Student: The surface this nanobody covers is a patch of helix, strand and loop on the SseB protein N-terminal domain-containing protein from Vagococcus.

The target sequence is: MLFKSLKEKSNTSNPTEILAYLKEQSIQDYNGYLLFNLDHKEETFFKNLSFLADESTWTKEDLDGQVLIAQTIDNDYLFATESSVTIIPYSFNKQDSEIFDLPIWDFLIAFEENTLKTSILALN

The starting binder is: EVQLVESGGGLVQPGRSLTLSCAASGFILIYYMAGWYRQAPGKQRELVAAIYGRFTKYADSVKGRFTISRDNAKNSIYLQMNSLRPEDTALYYCAAADMGDGDTYWGQGTQVTVSS

The predicted pose of the binder on its target:
């Protein structure tokens, strides 16, 4: 399993370090579904958020301290801290989002193993 | 050469209907998030309705009264405004935001005035 091996080798739960490690390992995606090549994607996310903003959407302040770690081909966005992952679907609404109290590697392993309880992400 | 051109505004009585149109040129609108915004005198501009991918979104104040739609063949979006109220009086803007790295485009606006 890819993410189990990477967790063992990387020895980090820091989102920025994990992204750097994936880039160092030339891992740009998982099965063409989770995309890790995030150049400009965080800027694009916040541009799109501001275009759609209302009382039901996330705010920039809501996401303080979170790092974009992946995007899906369905335009879902994965934001993370050292201990959590938040999935924000293309609606940008808080009510449509899912929050997992998991470090990034454990989240990714759960996704890889089809044990992640999610209604947003497609089955692996 | 990129343009968004709004039309269909005017003076109407409360309870009546209007349809706003926005025609895009210089780009293909289906690849953009598109929407209608409005600004009343002395107020901040606010989102009225948006259409993007398979989704639509409405401000709470217009839900059930306004309907956004898209006609890909005409490269246009529309806002059907029913049961108009004086509070809907505003300058209405069409806007399109590239879903990727591109720019956001704005029209010049069309005035809607709801008054007896």
């Amino acid at each position: 399993m890819l993410f189990k091996s990477l967790k063992e080798k990387s020895n980090t739960s820091n989102p920025t370090e994990i992204l750097a490690y994936l880039k160092e390992q030339s891992i740009q995606d998982y099965n063409g579904y989770l995309l890790f090549n995030l150049d400009h994607k965080e800027e694009t996310f916040f541009k799109n958020l501001s275009f759609l903003a209302d009382e039901s959407t996330w705010t920039k302040e809501d996401l303080d301290g979170q790092v974009l770690i992946a995007q899906t081909i369905d335009n879902d966005y994965l934001f993370a801290t050292e201990s959590s992952v938040t999935i924000i679907p293309y609606s940008f609404n808080k009510q449509d989002s899912e929050i997992f109290d998991l470090p990034i590697w454990d989240f990714l392993i759960a996704f890889e193993e089809n044990t992640l309880k999610t209604s947003i992400l497609a089955l692996n | 050469e990129v343009q968004l051109v709004e039309s269909g505004g005017g003076l109407v009585q409360p309870g009546r209907s209007l349809t706003l149109s926005c025609a895009a040129s210089g780009f293909i609108l289906i690849y953009y998030m598109a929407g209608w915004y409005r600004q009343a005198p002395g107020k901040q501009r606010e989102l009225v309705a948006a259409i993007y991918g398979r989704f639509t979104k409405y401000a709470d104040s217009v839900k059930g009264r306004f309907t956004i739609s898209r006609d890909n063949a005409k490269n246009s979006i529309y806002l059907q405004m029913n049961s108009l109220r004086p509070e809907d009086t505003a300058l209405y803007y069409c806007a399109a935001a590239d879903m990727g790295d591109g720019d956001t485009y704005w029209g010049q606006g069309t005035q809607v005035t709801v008054s007896s």

What does that patch offer?

Tutor: It mixes the target's hydrophobic and aromatic side chains, including Phe51, Leu52, Tyr90 and Phe92, with polar ones such as Thr44, Asn48 and Asn75 and the charged Lys47 and Asp54. All structures and outcomes here are computed predictions, with no binding measurements behind them. Numbering runs sequentially along each chain and follows no antibody scheme.

Student: The first candidate has Tyr52→Arg, in the binder's CDR2 loop. How does it fare?

Tutor: It is predicted to impair binding. An aromatic ring gives way to a flexible, positively charged chain. Neither the start nor this candidate can be placed reliably on the target, so no particular contact explains the decline.

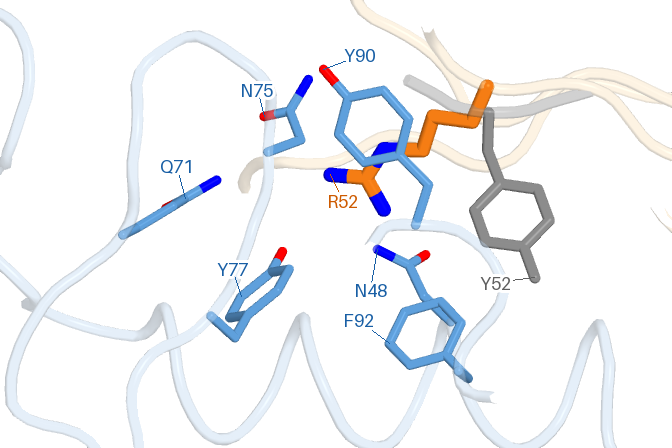
Tyr52→Arg is shown with the old binder laid onto the new pose, the old side chain gray, the new one orange and target residues including Asn48, Asn75 and Tyr90 blue. Here and below, any dashes link polar atoms that lie close in one sampled model; the text counts only contacts that most of the models share.

Student: What about Tyr58→Lys, also in CDR2?

Tutor: Predicted affinity is about the same as for the start. The lysine makes no consistent contact with the target, which may be why so different a side chain is tolerated. It is not carried forward.

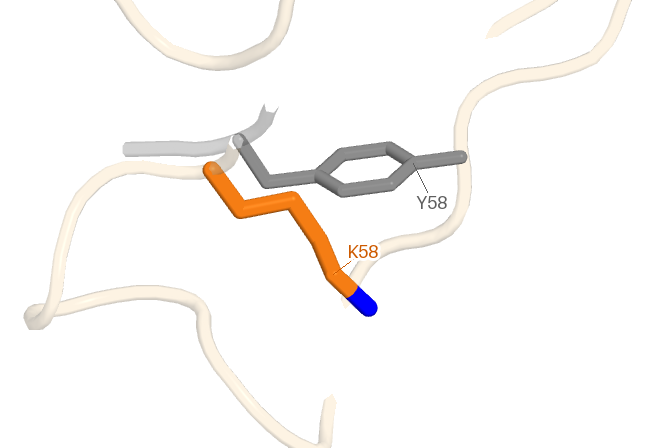
Tyr58→Lys is shown with no target residue close enough to draw.

Student: And Tyr52→Leu, which puts an uncharged residue at that CDR2 position?

Tutor: Computed binding goes down against the start. Leucine is hydrophobic but lacks tyrosine's ring and hydroxyl. Since arginine also falls short, those features may matter, though the pose remains too uncertain to show how.

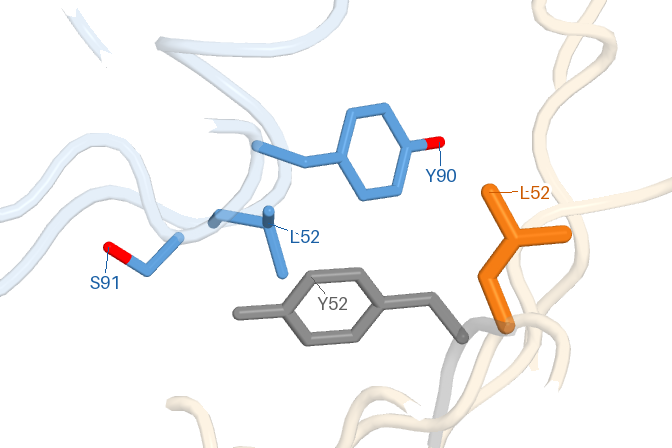
Tyr52→Leu appears with target Leu52, Tyr90 and Ser91.

Student: What does Gly35→Tyr do in CDR1?

Tutor: Predicted affinity is lower. A large ring replaces a residue with no side chain, which could crowd its neighbours or restrict the backbone. There are no dependable contacts to check that against.

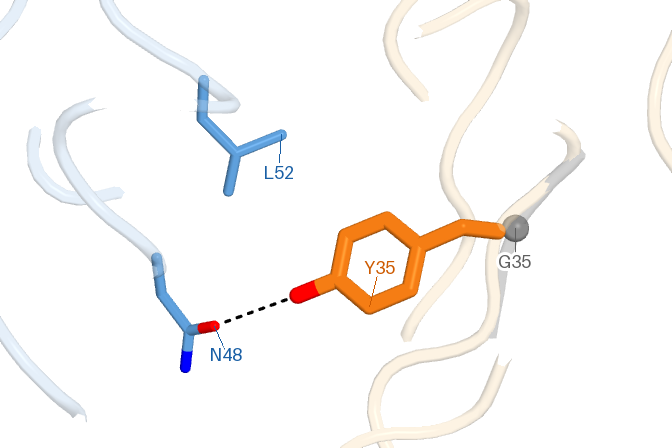
Gly35→Tyr appears near target Asn48 and Leu52, with the old binder overlaid on the new pose.

Student: How about Lys57→Tyr, in CDR2?

Tutor: This substitution is predicted to impair binding. It trades a positive charge on a flexible chain for a rigid, neutral ring. With the binder's placement unsettled before and after, the contacts cannot say which difference matters.

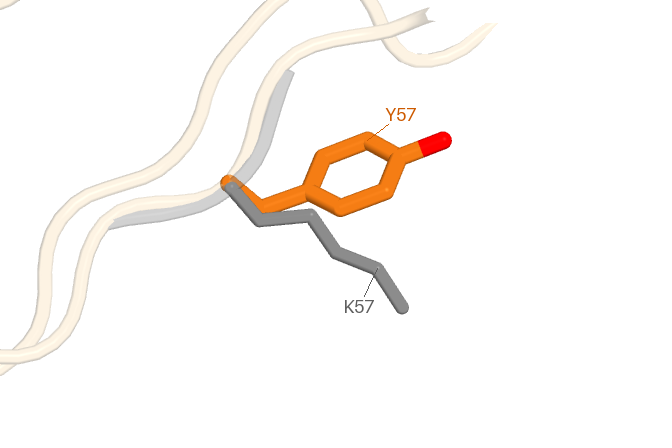
Lys57→Tyr is shown with the old binder laid onto the new pose and no target residue within drawing range.

Student: What happens with Thr104→Tyr, in CDR3?

Tutor: Computed binding holds about level. Where the start has no trustworthy contacts, this tyrosine hydrogen-bonds to the backbone of target Lys47 and Phe51 and rests against Phe51. Plausible new contacts need not add up to a better design, and the binder keeps Thr104.

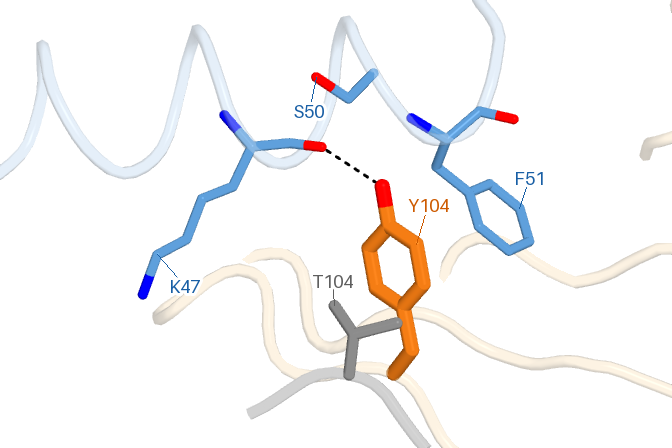
Thr104→Tyr appears with target Lys47, Ser50 and Phe51.

Student: Suppose CDR2 and CDR3 change together, with Ala50→Tyr + Lys57→Tyr + Asp98→Gln?

Tutor: Predicted affinity is lower than for the start. CDR2 gains two bulky rings and loses a positive charge, while CDR3 loses a negative one, and no reliable pose emerges. Lys57→Tyr is unfavorable alone, but the other two substitutions cannot be judged separately.

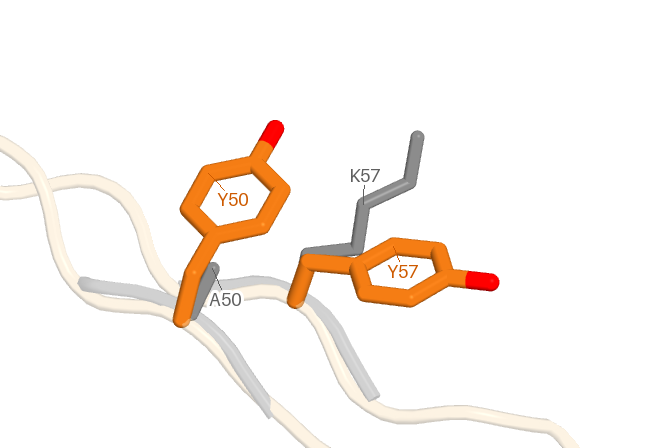
Lys57→Tyr and Ala50→Tyr are shown with the old binder overlaid on the new pose and no target residue near enough to draw.

Student: What if that lysine's side chain is simply removed, with Lys57→Gly?

Tutor: Computed binding goes down, again without a settled pose. Glycine adds no bulk, so crowding cannot be the common explanation for this result and the tyrosine one. The loss of something lysine supplies would fit both.

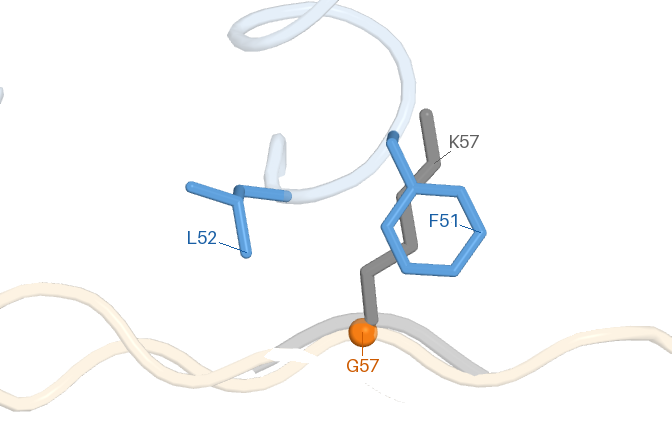
Lys57→Gly appears near target Phe51 and Leu52, with the old binder laid onto the new pose.

Student: How does Tyr52→Val + Lys57→Arg + Ala97→Tyr compare?

Tutor: The combination is predicted to impair binding. In CDR2, arginine preserves the positive charge while valine removes a ring, and in CDR3 a small side chain becomes a large one. Without clear contacts, and with none of these substitutions seen alone, the cause stays open.

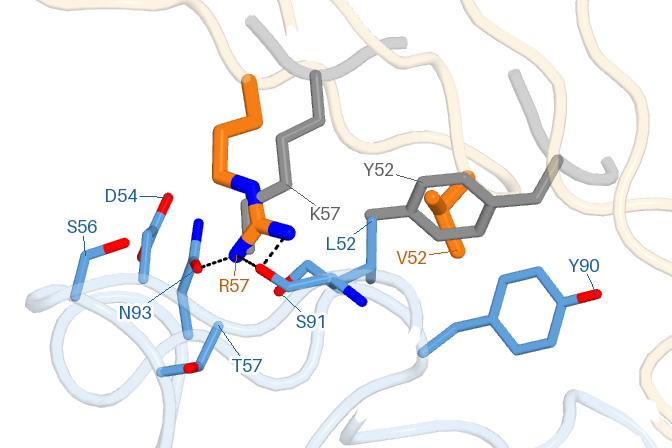
Lys57→Arg and Tyr52→Val appear with target residues including Leu52, Asp54 and Tyr90.

Student: And Lys57→Leu by itself?

Tutor: Predicted affinity is lower here too. Leucine offers hydrocarbon, as lysine's stem does, but has neither its reach nor its charged tip. Tyrosine, glycine and leucine all lack that tip, which suggests it is useful, although this pose is also too doubtful to identify a partner.

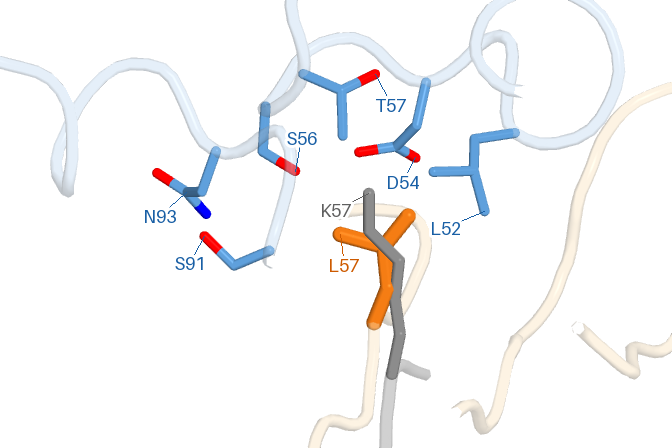
Lys57→Leu appears with target residues including Leu52, Asp54 and Ser56.

Student: In CDR3, what comes of Met99→Val?

Tutor: There is no real change in computed binding. The valine lies against target Tyr90, and its backbone hydrogen-bonds to target Asn48, a kind of bond that needs no particular side chain. The start offers no firm contacts for comparison, but a shorter hydrophobic residue seems tolerated. Met99 stays.

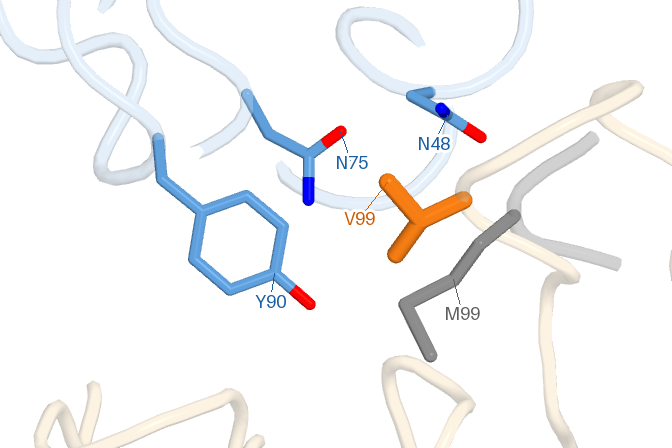
Met99→Val appears with target Asn48, Asn75 and Tyr90.

Student: Back in CDR1, what about Gly35→Asp?

Tutor: It is predicted to impair binding, so the start is still the best design so far. The placement is too uncertain for contacts to explain this. Both a small acid and a large aromatic do worse than glycine, so perhaps this position has little room for a side chain.

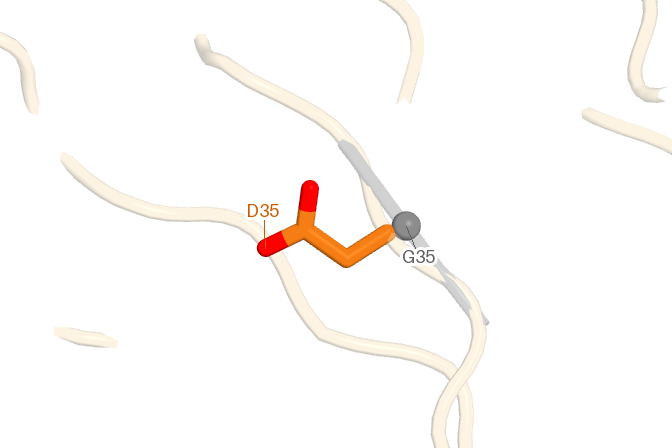
Gly35→Asp is shown with the old binder overlaid on the new pose and no target residue close enough to include.

Student: What does Asp101→Thr do in CDR3?

Tutor: Predicted affinity is far higher, and this becomes the best design so far. The binder now takes a defined pose, with the backbone of its Thr101 hydrogen-bonded to target Thr44. Aspartate has the same backbone groups, so that bond alone hardly explains so large a gain. Removing the negative charge, or adding a branched side chain that shapes the loop, may let CDR3 settle against the target's helix.

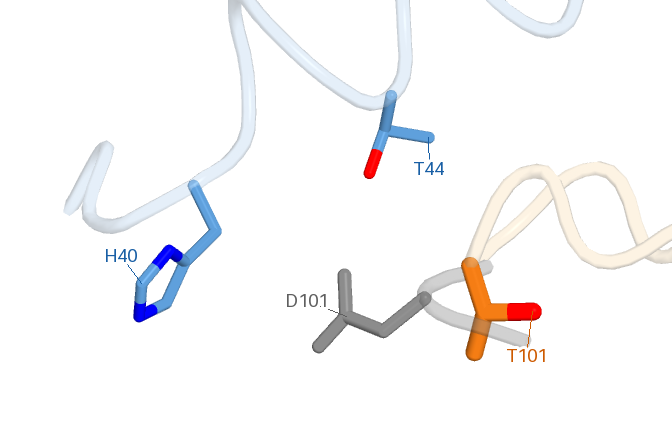
Asp101→Thr appears with target His40 and Thr44.

Student: With Thr101 in place, how does Phe55→Trp in CDR2 fare?

Tutor: Computed binding is essentially unchanged. Phenylalanine sits against target Leu52, Tyr90 and Ser91, and tryptophan meets the same residues. Either aromatic seems to suit this partly hydrophobic spot, and the candidate is not kept.

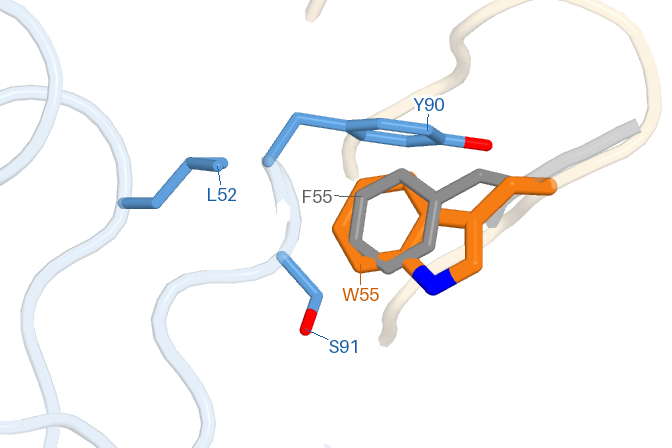
Phe55→Trp appears with target Leu52, Tyr90 and Ser91.

Student: And Gly100→Phe, in CDR3?

Tutor: Computed binding goes down, so the glycine stays. It only grazes target Lys41 and Thr44, whereas phenylalanine makes a backbone hydrogen bond to Thr44 but finds no steady packing for its ring. Elsewhere, binder Met33 gains contact with target Asn48, and binder Tyr52 with target Leu52 and Ser91. Meanwhile binder Phe55 loses target Leu52, and binder Met99 loses its packing against target Asn48. The rearrangement may cost more than it returns.

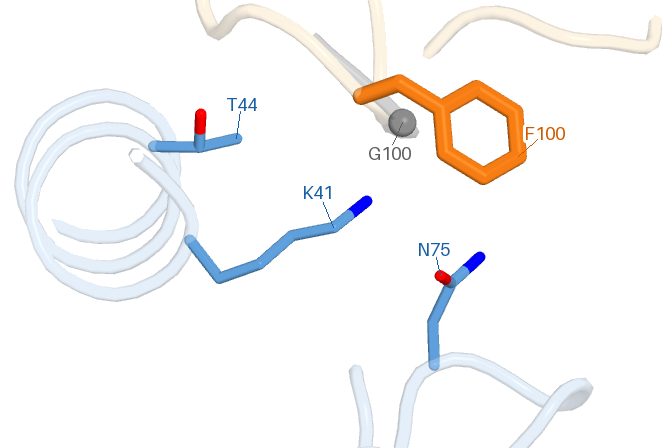
Gly100→Phe appears with target Lys41, Thr44 and Asn75.

Student: What about Arg54→Ser + Phe55→Trp + Gly100→Arg, across CDR2 and CDR3?

Tutor: Together they are predicted to improve binding, and all three are carried forward. Neither arginine nor serine at binder position 54 holds a contact, and Trp55 keeps phenylalanine's partners. Arg100 just brushes target Thr44 and Asn75, where glycine brushes Lys41 and Thr44. Next door, binder Met99 gains packing against target Asn75, so a shift in CDR3 may contribute. Phe55→Trp alone is neutral, which suggests the gain needs at least one of the others, but it cannot be assigned to either.

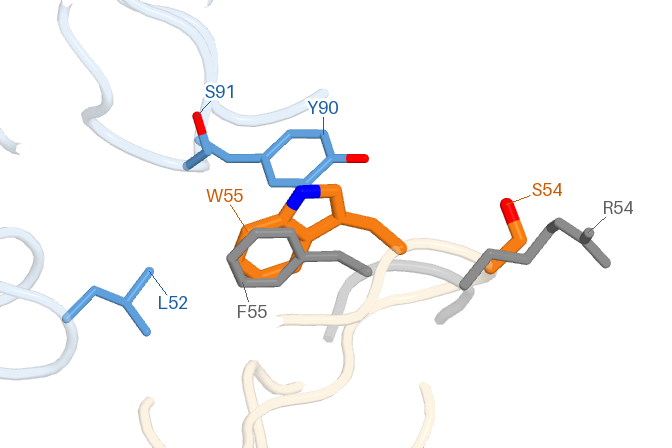
Phe55→Trp and Arg54→Ser appear with target Leu52, Tyr90 and Ser91.

Student: On that background, what does Ala97→Leu do in CDR3?

Tutor: Computed binding goes up, making this the best design so far. Alanine touches target Phe51, and leucine keeps that contact while also reaching target Asn48. The longer hydrophobic side chain probably fills space along the helix and shields more of it from water. Because it is the only substitution, it can take the credit.

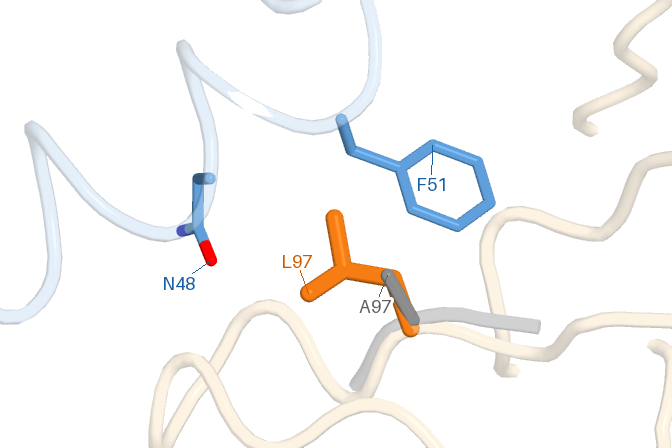
Ala97→Leu appears with target Asn48 and Phe51.

Student: How about Leu97→Phe + Asp98→Ile + Thr101→Ser, all within CDR3?

Tutor: Predicted affinity is far lower, and none of them is kept. Phe97 meets target Asn48 and Phe51 as leucine does, and Ile98 skims Asn48 as aspartate does. Thr101 by now lies only lightly against target Thr44 and Lys47, and serine retains just the touch on Thr44.

Binder Met33 loses target Phe51 while binder Trp106 gains it. Binder Met99 also reaches target Tyr77, and the backbone of binder Gly102 hydrogen-bonds to target Lys47. These contacts do not explain so large a fall. A strained loop is possible, but no single substitution can be blamed.

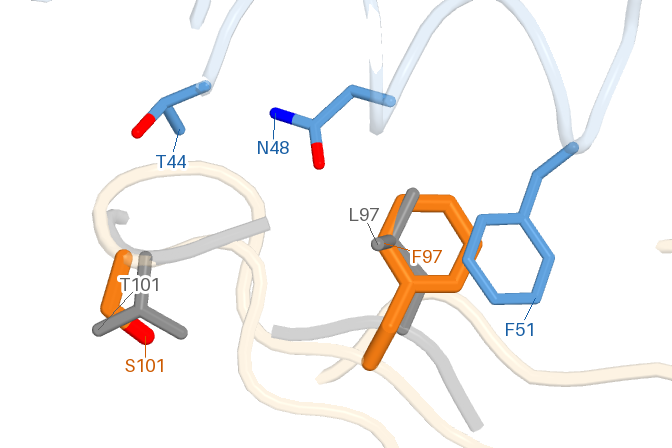
Leu97→Phe and Thr101→Ser appear with target Thr44, Asn48 and Phe51.

Student: What happens with Gly102→Lys, in the same loop?

Tutor: It is predicted to impair binding severely, and the glycine stays. Glycine makes glancing contact with target Thr44, Lys47 and Asn48, while with lysine the binder loses its defined pose. A long side chain may not fit so near the helix, its charge may be repelled by target Lys47, or the loop may need a bend that glycine makes easily.

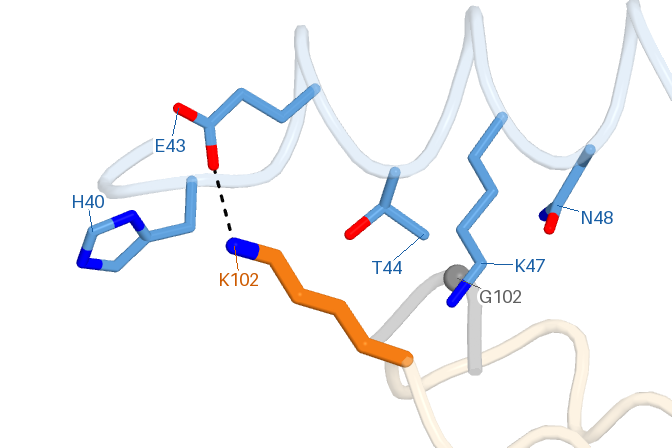
Gly102→Lys appears with target residues including Thr44, Lys47 and Asn48.

Student: Which design is best overall?

Tutor: The one carrying Arg54→Ser + Phe55→Trp + Ala97→Leu + Gly100→Arg + Asp101→Thr. Its predicted affinity is far higher than the start's, and its interface is modelled with confidence.

Its sequence is: EVQLVESGGGLVQPGRSLTLSCAASGFILIYYMAGWYRQAPGKQRELVAAIYGSWTKYADSVKGRFTISRDNAKNSIYLQMNSLRPEDTALYYCAALDMRTGDTYWGQGTQVTVSS

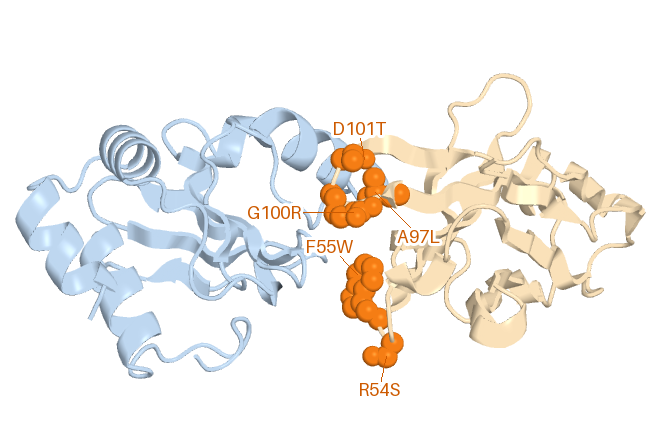
The whole final complex is shown with the target pale blue, the binder pale orange and the side chains that differ from the start as orange spheres.

Student: So what does this target want from a binder?

Tutor: The predictions favor hydrophobic cover over target Phe51 and Leu52. Binder Met33, Tyr37, Ala95, Leu97 and Thr104 gather around Phe51, with the framework's Tyr37 also hydrogen-bonding to its backbone, and leucine does better than alanine at position 97. Binder Met33, Leu47 and Trp55 cover Leu52, and either phenylalanine or tryptophan at position 55 extends that cover to target Tyr90 and Ser91. A hydrophobic residue also suits binder position 99, where methionine lies against target Asn48, Asn75 and Phe92 and bonds to Asn48 through its backbone.

In CDR2, they favor keeping Tyr52 and Lys57. In the final complex, the tyrosine hydrogen-bonds to target Asn75 and leans on Tyr90, while the lysine forms a salt bridge with target Asp54 and a hydrogen bond to the backbone of target Leu52. Those roles plausibly explain why every replacement tried alone at either position does worse.

They also favor threonine over aspartate at binder position 101, and glycine at positions 35 and 102. They disfavor phenylalanine at position 100, though arginine there is part of a favorable combination, and they weigh heavily against Leu97→Phe + Asp98→Ile + Thr101→Ser despite the contacts it adds.